Mutations in a minibinder directed at a Pseudooceanicola PqqD family protein

The binder covered a surface of the target, a PqqD family protein from Pseudooceanicola, that ran from a pair of strands and their connecting turn across a largely nonpolar helical face to a polar loop. The binder was a 68-residue minibinder that met this surface with two helices. All structures and effects on binding described here came from computation rather than experiment.

Target sequence: MPYARSVAGYDLEAHSGGLILRARSGSTEHRLDRVSGLVYTFCDGRTSNCEIAGYLAMILGDAAPGPREMDRIITRLSLLGLVEVQPSASAA

Starting binder sequence: SNRREARMHLARVRAAFRRLKAAIEAGASPAAIEAALDDLIAEVRKLLRYLDEVEREERREERRRRRR

Here is the predicted structure of the unmutated complex.
Amino acid sequence: MPYARSVAGYDLEAHSGGLILRARSGSTEHRLDRVSGLVYTFCDGRTSNCEIAGYLAMILGDAAPGPREMDRIITRLSLLGLVEVQPSASAA
Amino acid sequence: SNRREARMHLARVRAAFRRLKAAIEAGASPAAIEAALDDLIAEVRKLLRYLDEVEREERREERRRRRR
Repeated sequence: MPYARSVAGYDLEAHSGGLILRARSGSTEHRLDRVSGLVYTFCDGRTSNCEIAGYLAMILGDAAPGPREMDRIITRLSLLGLVEVQPSASAA
Repeated sequence: SNRREARMHLARVRAAFRRLKAAIEAGASPAAIEAALDDLIAEVRKLLRYLDEVEREERREERRRRRR
């Protein structure tokens, strides 16, 4: 199962629909909705995308991302440079 | 500010998540794993309530600007 790891170097801020990630260097900022923000938070390189979806289902119930939505979220986070996708878990 | 408080909530969620993962990896009792999961759920719910409050604050501020 694929794994994702959050890229370091962002400051986090709330906004009306979720989270803003501001790069500590430069002027880059990304706005994430609540679900994408939680996915980003759980991307520790040691929890598979499937496991993250399972935790979110327990926390969010019907609002949790299904498998296709989870894939779309991870893909978008990766394209934005916010996570690095890996085929296996990171070492501790 | 929103930055400081958001960082606090996210740090708490991350810490609860790390504790859950550490308990599973250590082979902790089912009761200990369940407690760690409950803590994570509680911290995520606190974060979501904070985001709701930020949204309410933004709506109040928007209404005040219109009335000026």

Target residues are labelled as such, and all others belong to the binder. Each trial was made on, and compared with, the working design, meaning the best design up to that point.

Trial 1 made F17H in the first helix, where the phenylalanine had rested against target F42, T47 and Y55. The predicted interaction benefited, and the mutation was kept. Histidine preserved those contacts, reached target D44 and took over from K21 in hydrogen bonding to target T47. A polar ring probably suited this boundary between aromatic side chains and the polar loop.

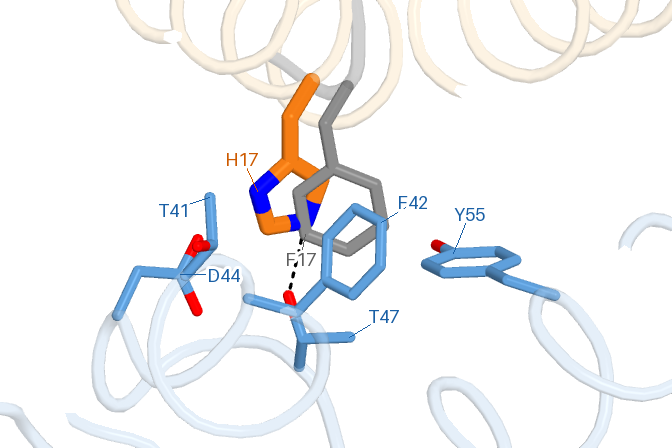
F17H near target F42, D44, T47 and Y55, with the old side chain gray, the new one orange and target residues blue. Here and below, any dashes link polar atoms that lie close in one sampled model; only those that persist from model to model count as bonds in the text.

Trial 2 combined R7P, K21P and E55K. R7 had grazed target L12, K21 had engaged target R46, T47 and E51, and E55 had formed a salt bridge with target R34. The variant was predicted to perform far below the working design and could not be placed reliably. Prolines may have disrupted the first helix, and the charge reversal may have repelled target R34.

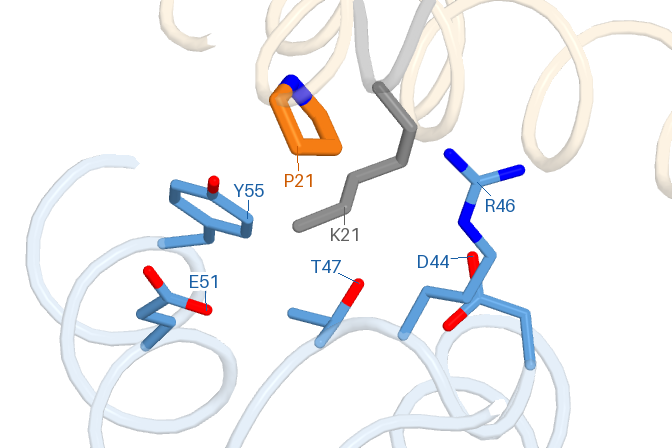
K21P near target R46, T47 and E51.

Trial 3 combined K21R, A31E and R45N. K21 and R45 had hydrogen bonded to the backbone at target R46 and M58, respectively, while A31 had no consistent partner. The computed verdict was neutral, and the mutations were not kept. R21 still touched target R46 and N45 skimmed target I59, suggesting that the lost hydrogen bonds were dispensable.

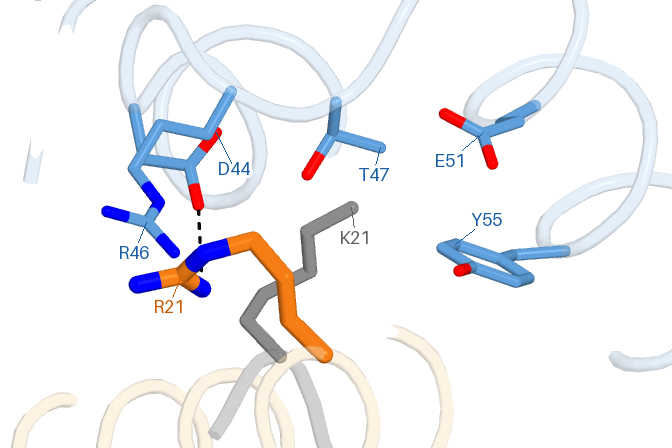
K21R near target D44, R46, T47 and E51.

Trial 4 introduced R45I, L51K and E58S into the second helix. R45 had bonded to the backbone of target M58, L51 had lain against target A14 and R34, and E58 had hydrogen bonded to target S16. Together they pushed predicted binding sharply downward, leaving no dependable model of the complex. Placing lysine beside the positive target R34 was one plausible cause.

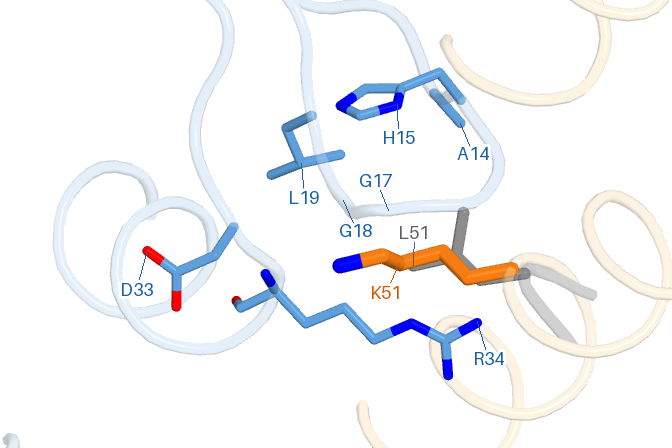
L51K near target A14 and R34, with the variant superimposed on the working design's pose.

Trial 5 combined I41T, L47V and E55L. I41 had contacted target M58 and I59, L47 had brushed target L38, and E55 had met target S16 and R34. Predicted binding weakened relative to the working design. T41 retained only target I59, V47 lost contact, and L55 could not form the salt bridge to target R34; any of these losses might have contributed.

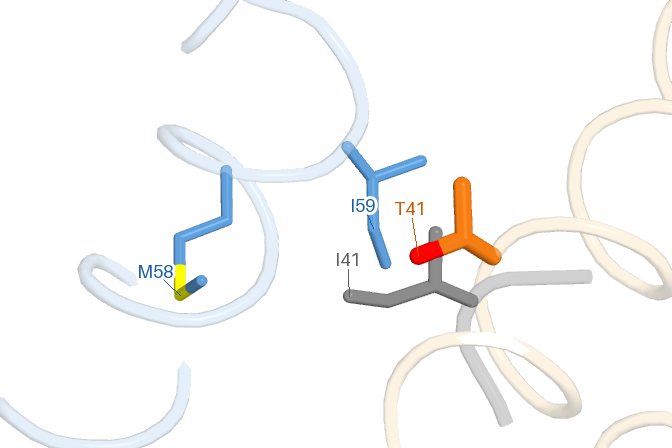
I41T near target M58 and I59.

Trial 6 combined L47R, L48V and V54I. Both leucines had lightly touched target L38, with L48 also near target R34, I59 and L60, while V54 had contacted target H15. The modelled interaction suffered greatly, and no reliable binding arrangement emerged. Arginine may have been poorly tolerated beside the nonpolar face, although its effect was not isolated.

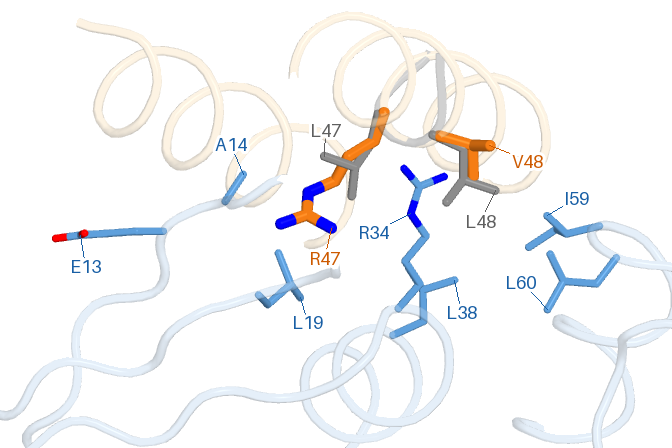
L48V and L47R near target R34, L38, I59 and L60, with the variant superimposed on the working design's pose.

Trial 7 combined A6L, K21R and I41T. A6 had touched target E13 and A14, K21 had engaged target R46, T47 and E51, and I41 had met target M58 and I59. The variant was predicted to outperform the working design, and all three mutations were carried forward. L6 additionally reached target L12 and L19, R21 formed a salt bridge with target D44 despite lying near the positive target R46, and T41 kept target I59. Fuller coverage of the strands was a plausible explanation, since the other two mutations had appeared earlier in sets that brought no gain, but A6L was never tested alone.

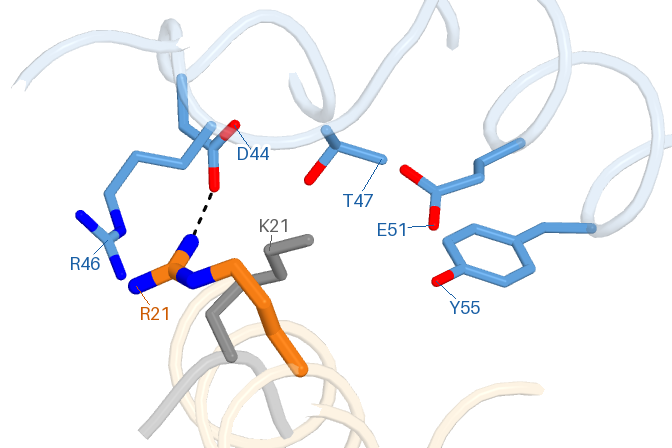
K21R near target D44, R46 and T47.

Trial 8 combined E25A, L48F and Y50F. E25 had formed a salt bridge with target R46, L48 had touched target R34, and Y50 had rested on target A14. The computed verdict was favorable, and this variant became the working design. F48 spanned target R34, L38 and L60, F50 stayed on target A14, and A25 made no lasting contact. Broader nonpolar packing may have outweighed the loss of charge pairing, though no single mutation could be credited.

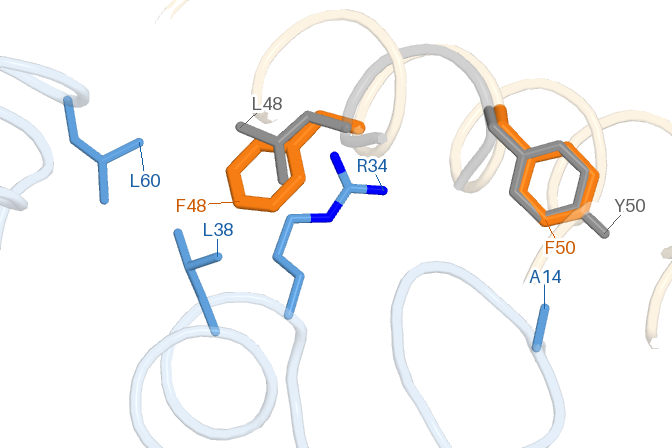
L48F and Y50F near target A14, R34, L38 and L60.

Trial 9 made R3Q, replacing an arginine that by then had no persistent target contact. Predicted binding hardly moved, and R3 was retained. Glutamine only brushed target D11 and L12, consistent with a peripheral position.

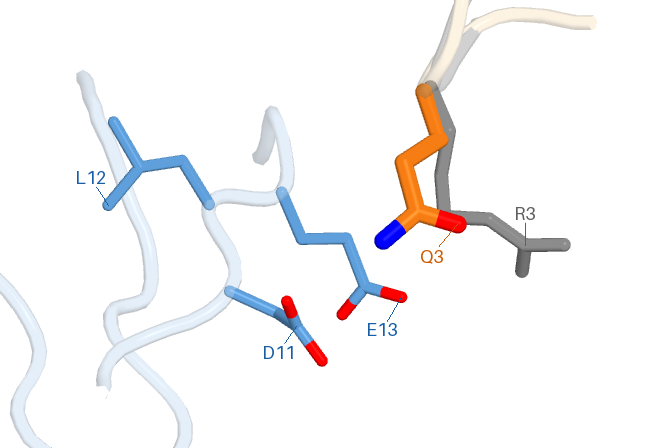
R3Q near target D11, L12 and E13.

Trial 10 made F48I, removing the ring that lay against target R34, L38 and L60. Predicted binding was essentially unchanged, and F48 stayed. Isoleucine lost target L60 but held the other two, while contacts shifted elsewhere, so the aromatic ring appeared to be optional.

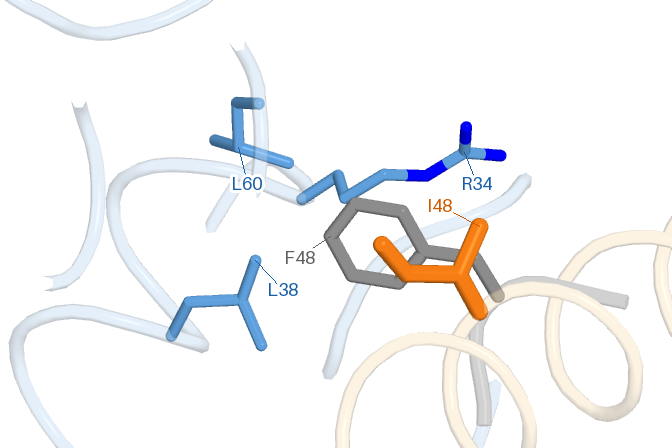
F48I near target R34, L38 and L60.

Trial 11 combined R3Y, L40E and V54I. R3 had lacked a steady partner, L40 had nestled against target F42 and I59, and V54 had touched target A14 and H15. The predicted interaction suffered severely. Y3 reached target L12, but E40 lost target F42 and I54 only grazed target A14. Burying a carboxylate in a nonpolar patch was a likely cost, though the other mutations could have contributed.

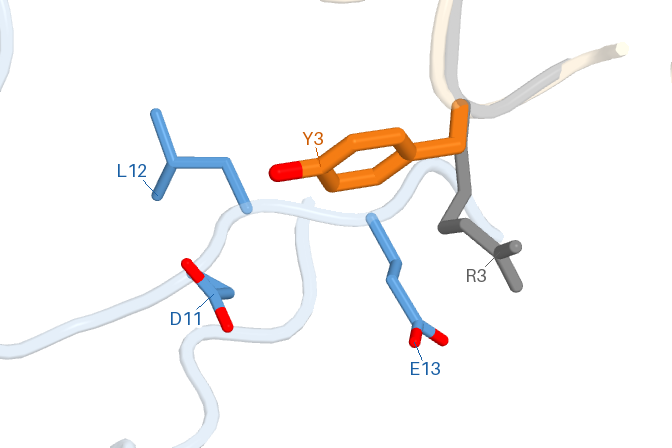
R3Y near target D11, L12 and E13.

Trial 12 made L40Y alone, again replacing the leucine against target F42 and I59. The variant was predicted to underperform the working design by a wide margin, and its placement on the target was uncertain. Tyrosine may have been too bulky, or its hydroxyl too polar, for this site.

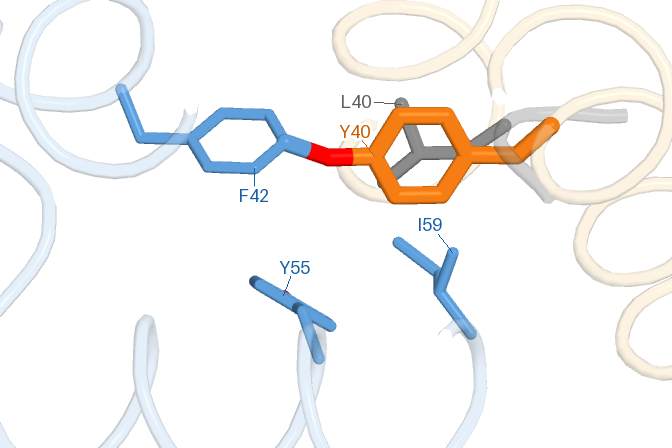
L40Y near target F42, Y55 and I59.

Trial 13 combined L6S, L20K and D52M. L6 had covered target L12, E13, A14 and L19, L20 had leaned on target Y55, and D52 had formed a salt bridge with target R34. The computed verdict was strongly unfavorable. S6 hydrogen bonded to the backbone of target A14, and K20 to target Y55, but the salt bridge and position 6's contacts with target L12 and L19 disappeared. The new hydrogen bonds apparently could not repay those losses.

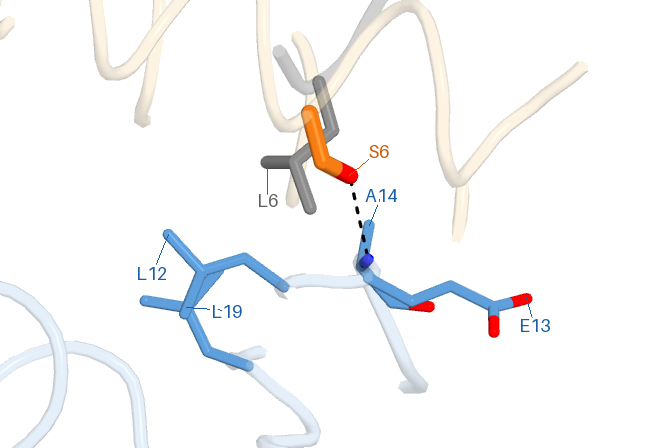
L6S near target L12, E13, A14 and L19.

Trial 14 combined L6V with the reversions H17F and R21K. L6 had covered the target strands, H17 had hydrogen bonded to target T47, and R21 had paired with target D44. The set left predicted binding about where it was and was not adopted. V6 lost only target L19, F17 kept the ring contacts, and K21 bonded to target D44, R46 and T47. Histidine's earlier advantage therefore seemed either to depend on context or to be offset here by the other changes.

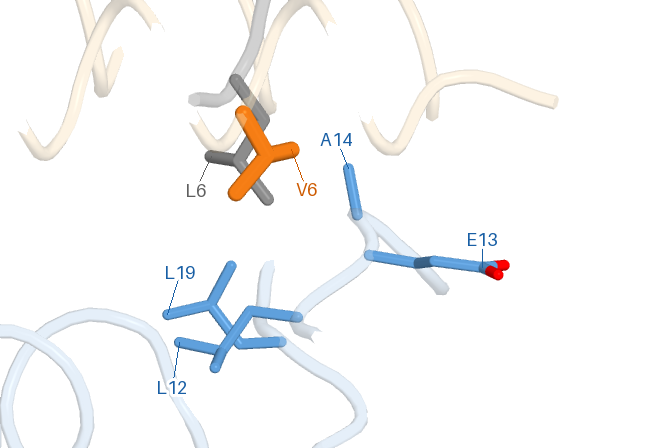
L6V near target L12, E13, A14 and L19.

Trial 15 combined R14W, V44I and V54S. R14 had touched target T41, V44 had fitted against target L38 and I59, and V54 had met target A14 and H15. Predicted binding was greatly weakened. W14 shifted to target F42 and D44, I44 added target F42, S54 kept only a glancing contact with target A14, and R21 exchanged target D44 for target E51. Crowding around target F42 or lost packing at the strands might have been responsible.

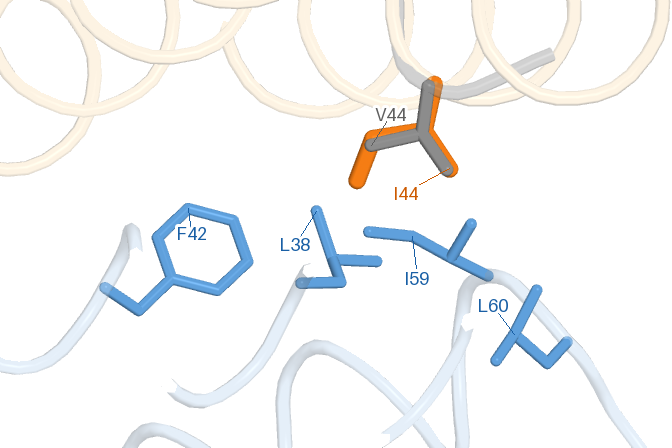
V44I near target L38, F42, I59 and L60.

Trial 16 made R45H, where arginine had only skimmed target I59. The modelled interaction was largely unaffected, and R45 was retained. Histidine hydrogen bonded to the backbone of target I59, perhaps gaining little over a bond to water.

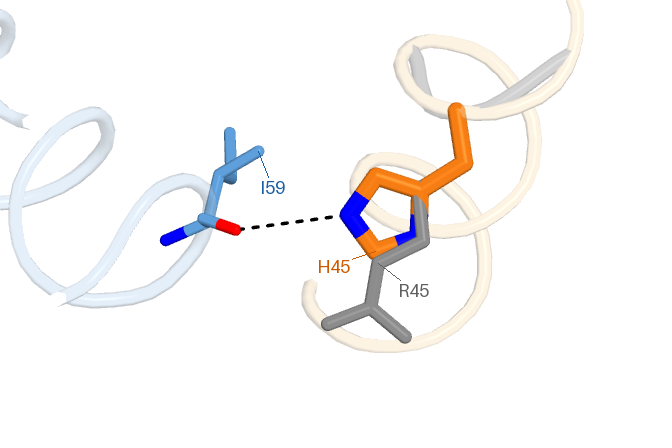
R45H near target I59.

Trial 17 made L40R at the leucine contacting target F42 and I59. The variant was predicted to fall far short of the working design. Arginine touched target F42 and Y55 but lost target I59. Together with the glutamate and tyrosine variants, this suggested a site suited to an uncharged, nonpolar side chain of about leucine's size.

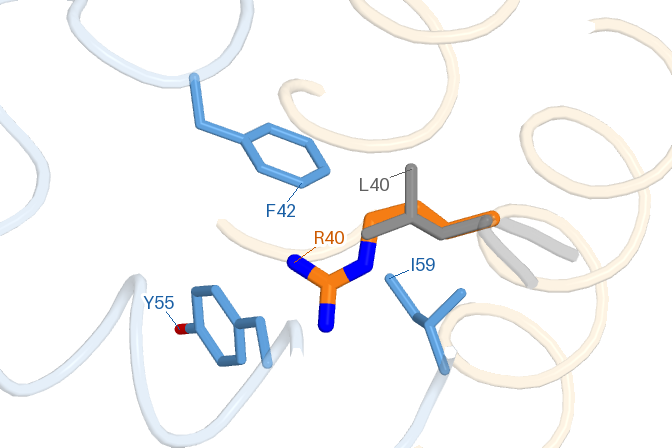
L40R near target F42, Y55 and I59.

Trial 18 made R65E near the binder's C terminus, where arginine had no regular contact with the target. The computed verdict was neutral, and the mutation was not kept. Glutamate also stayed clear of the interface, which probably explained the tolerance of a charge reversal.

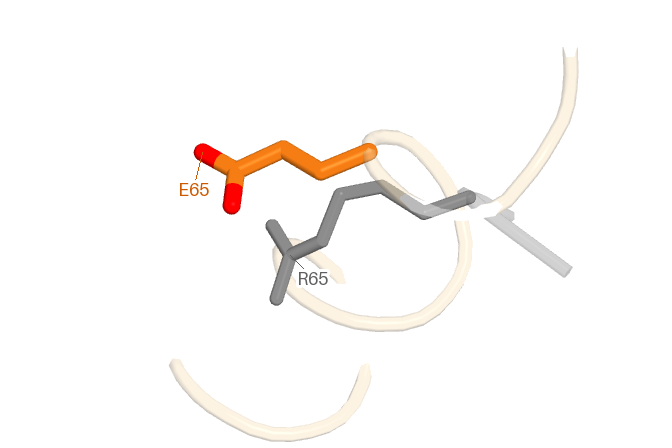
R65E, with no target residue close enough to be drawn.

The best design overall was the one from trial 8, carrying A6L, F17H, K21R, E25A, I41T, L48F and Y50F. It was predicted to bind far better than the starting design, and its interface was modelled with confidence.

Final binder sequence: SNRRELRMHLARVRAAHRRLRAAIAAGASPAAIEAALDDLTAEVRKLFRFLDEVEREERREERRRRRR

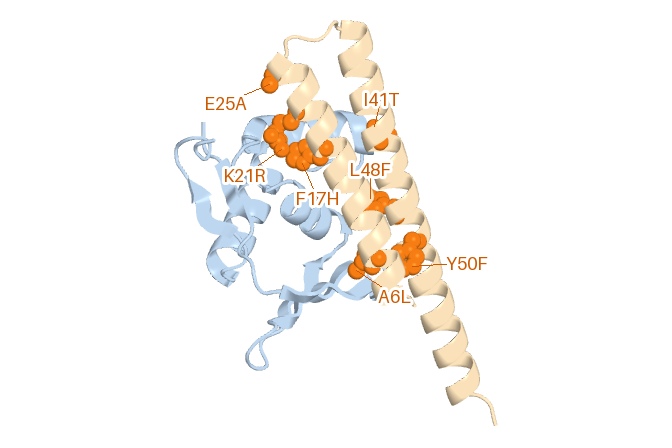
The final complex, with the target pale blue, the binder pale orange and side chains that differ from the start shown as orange spheres.

The predictions favored a closely fitted nonpolar center, with L40 against target F42 and I59, V44 against target L38 and I59, and phenylalanine or isoleucine at position 48. Position 40 gave the clearest evidence, because single mutations there carried large penalties. Over the target strands, the favored designs had leucine or valine at position 6, together with L51 and V54, although that evidence came from combined mutations. Near the polar loop they had a ring at position 17, with histidine preferred in the one direct comparison, L20 against target Y55, and arginine or lysine at position 21 near target D44. They also retained the acidic D52, E55 and E58 along target R34 and S16.

The predictions disfavored charge or a bulky polar ring at position 40. They also disfavored combinations that put prolines in the first helix, placed polar side chains at positions 6, 20, 47, 51 or 54, or added bulk around target F42. Single mutations at positions 3, 45 and 65 made little difference, and an added hydrogen bond did not by itself ensure better predicted binding.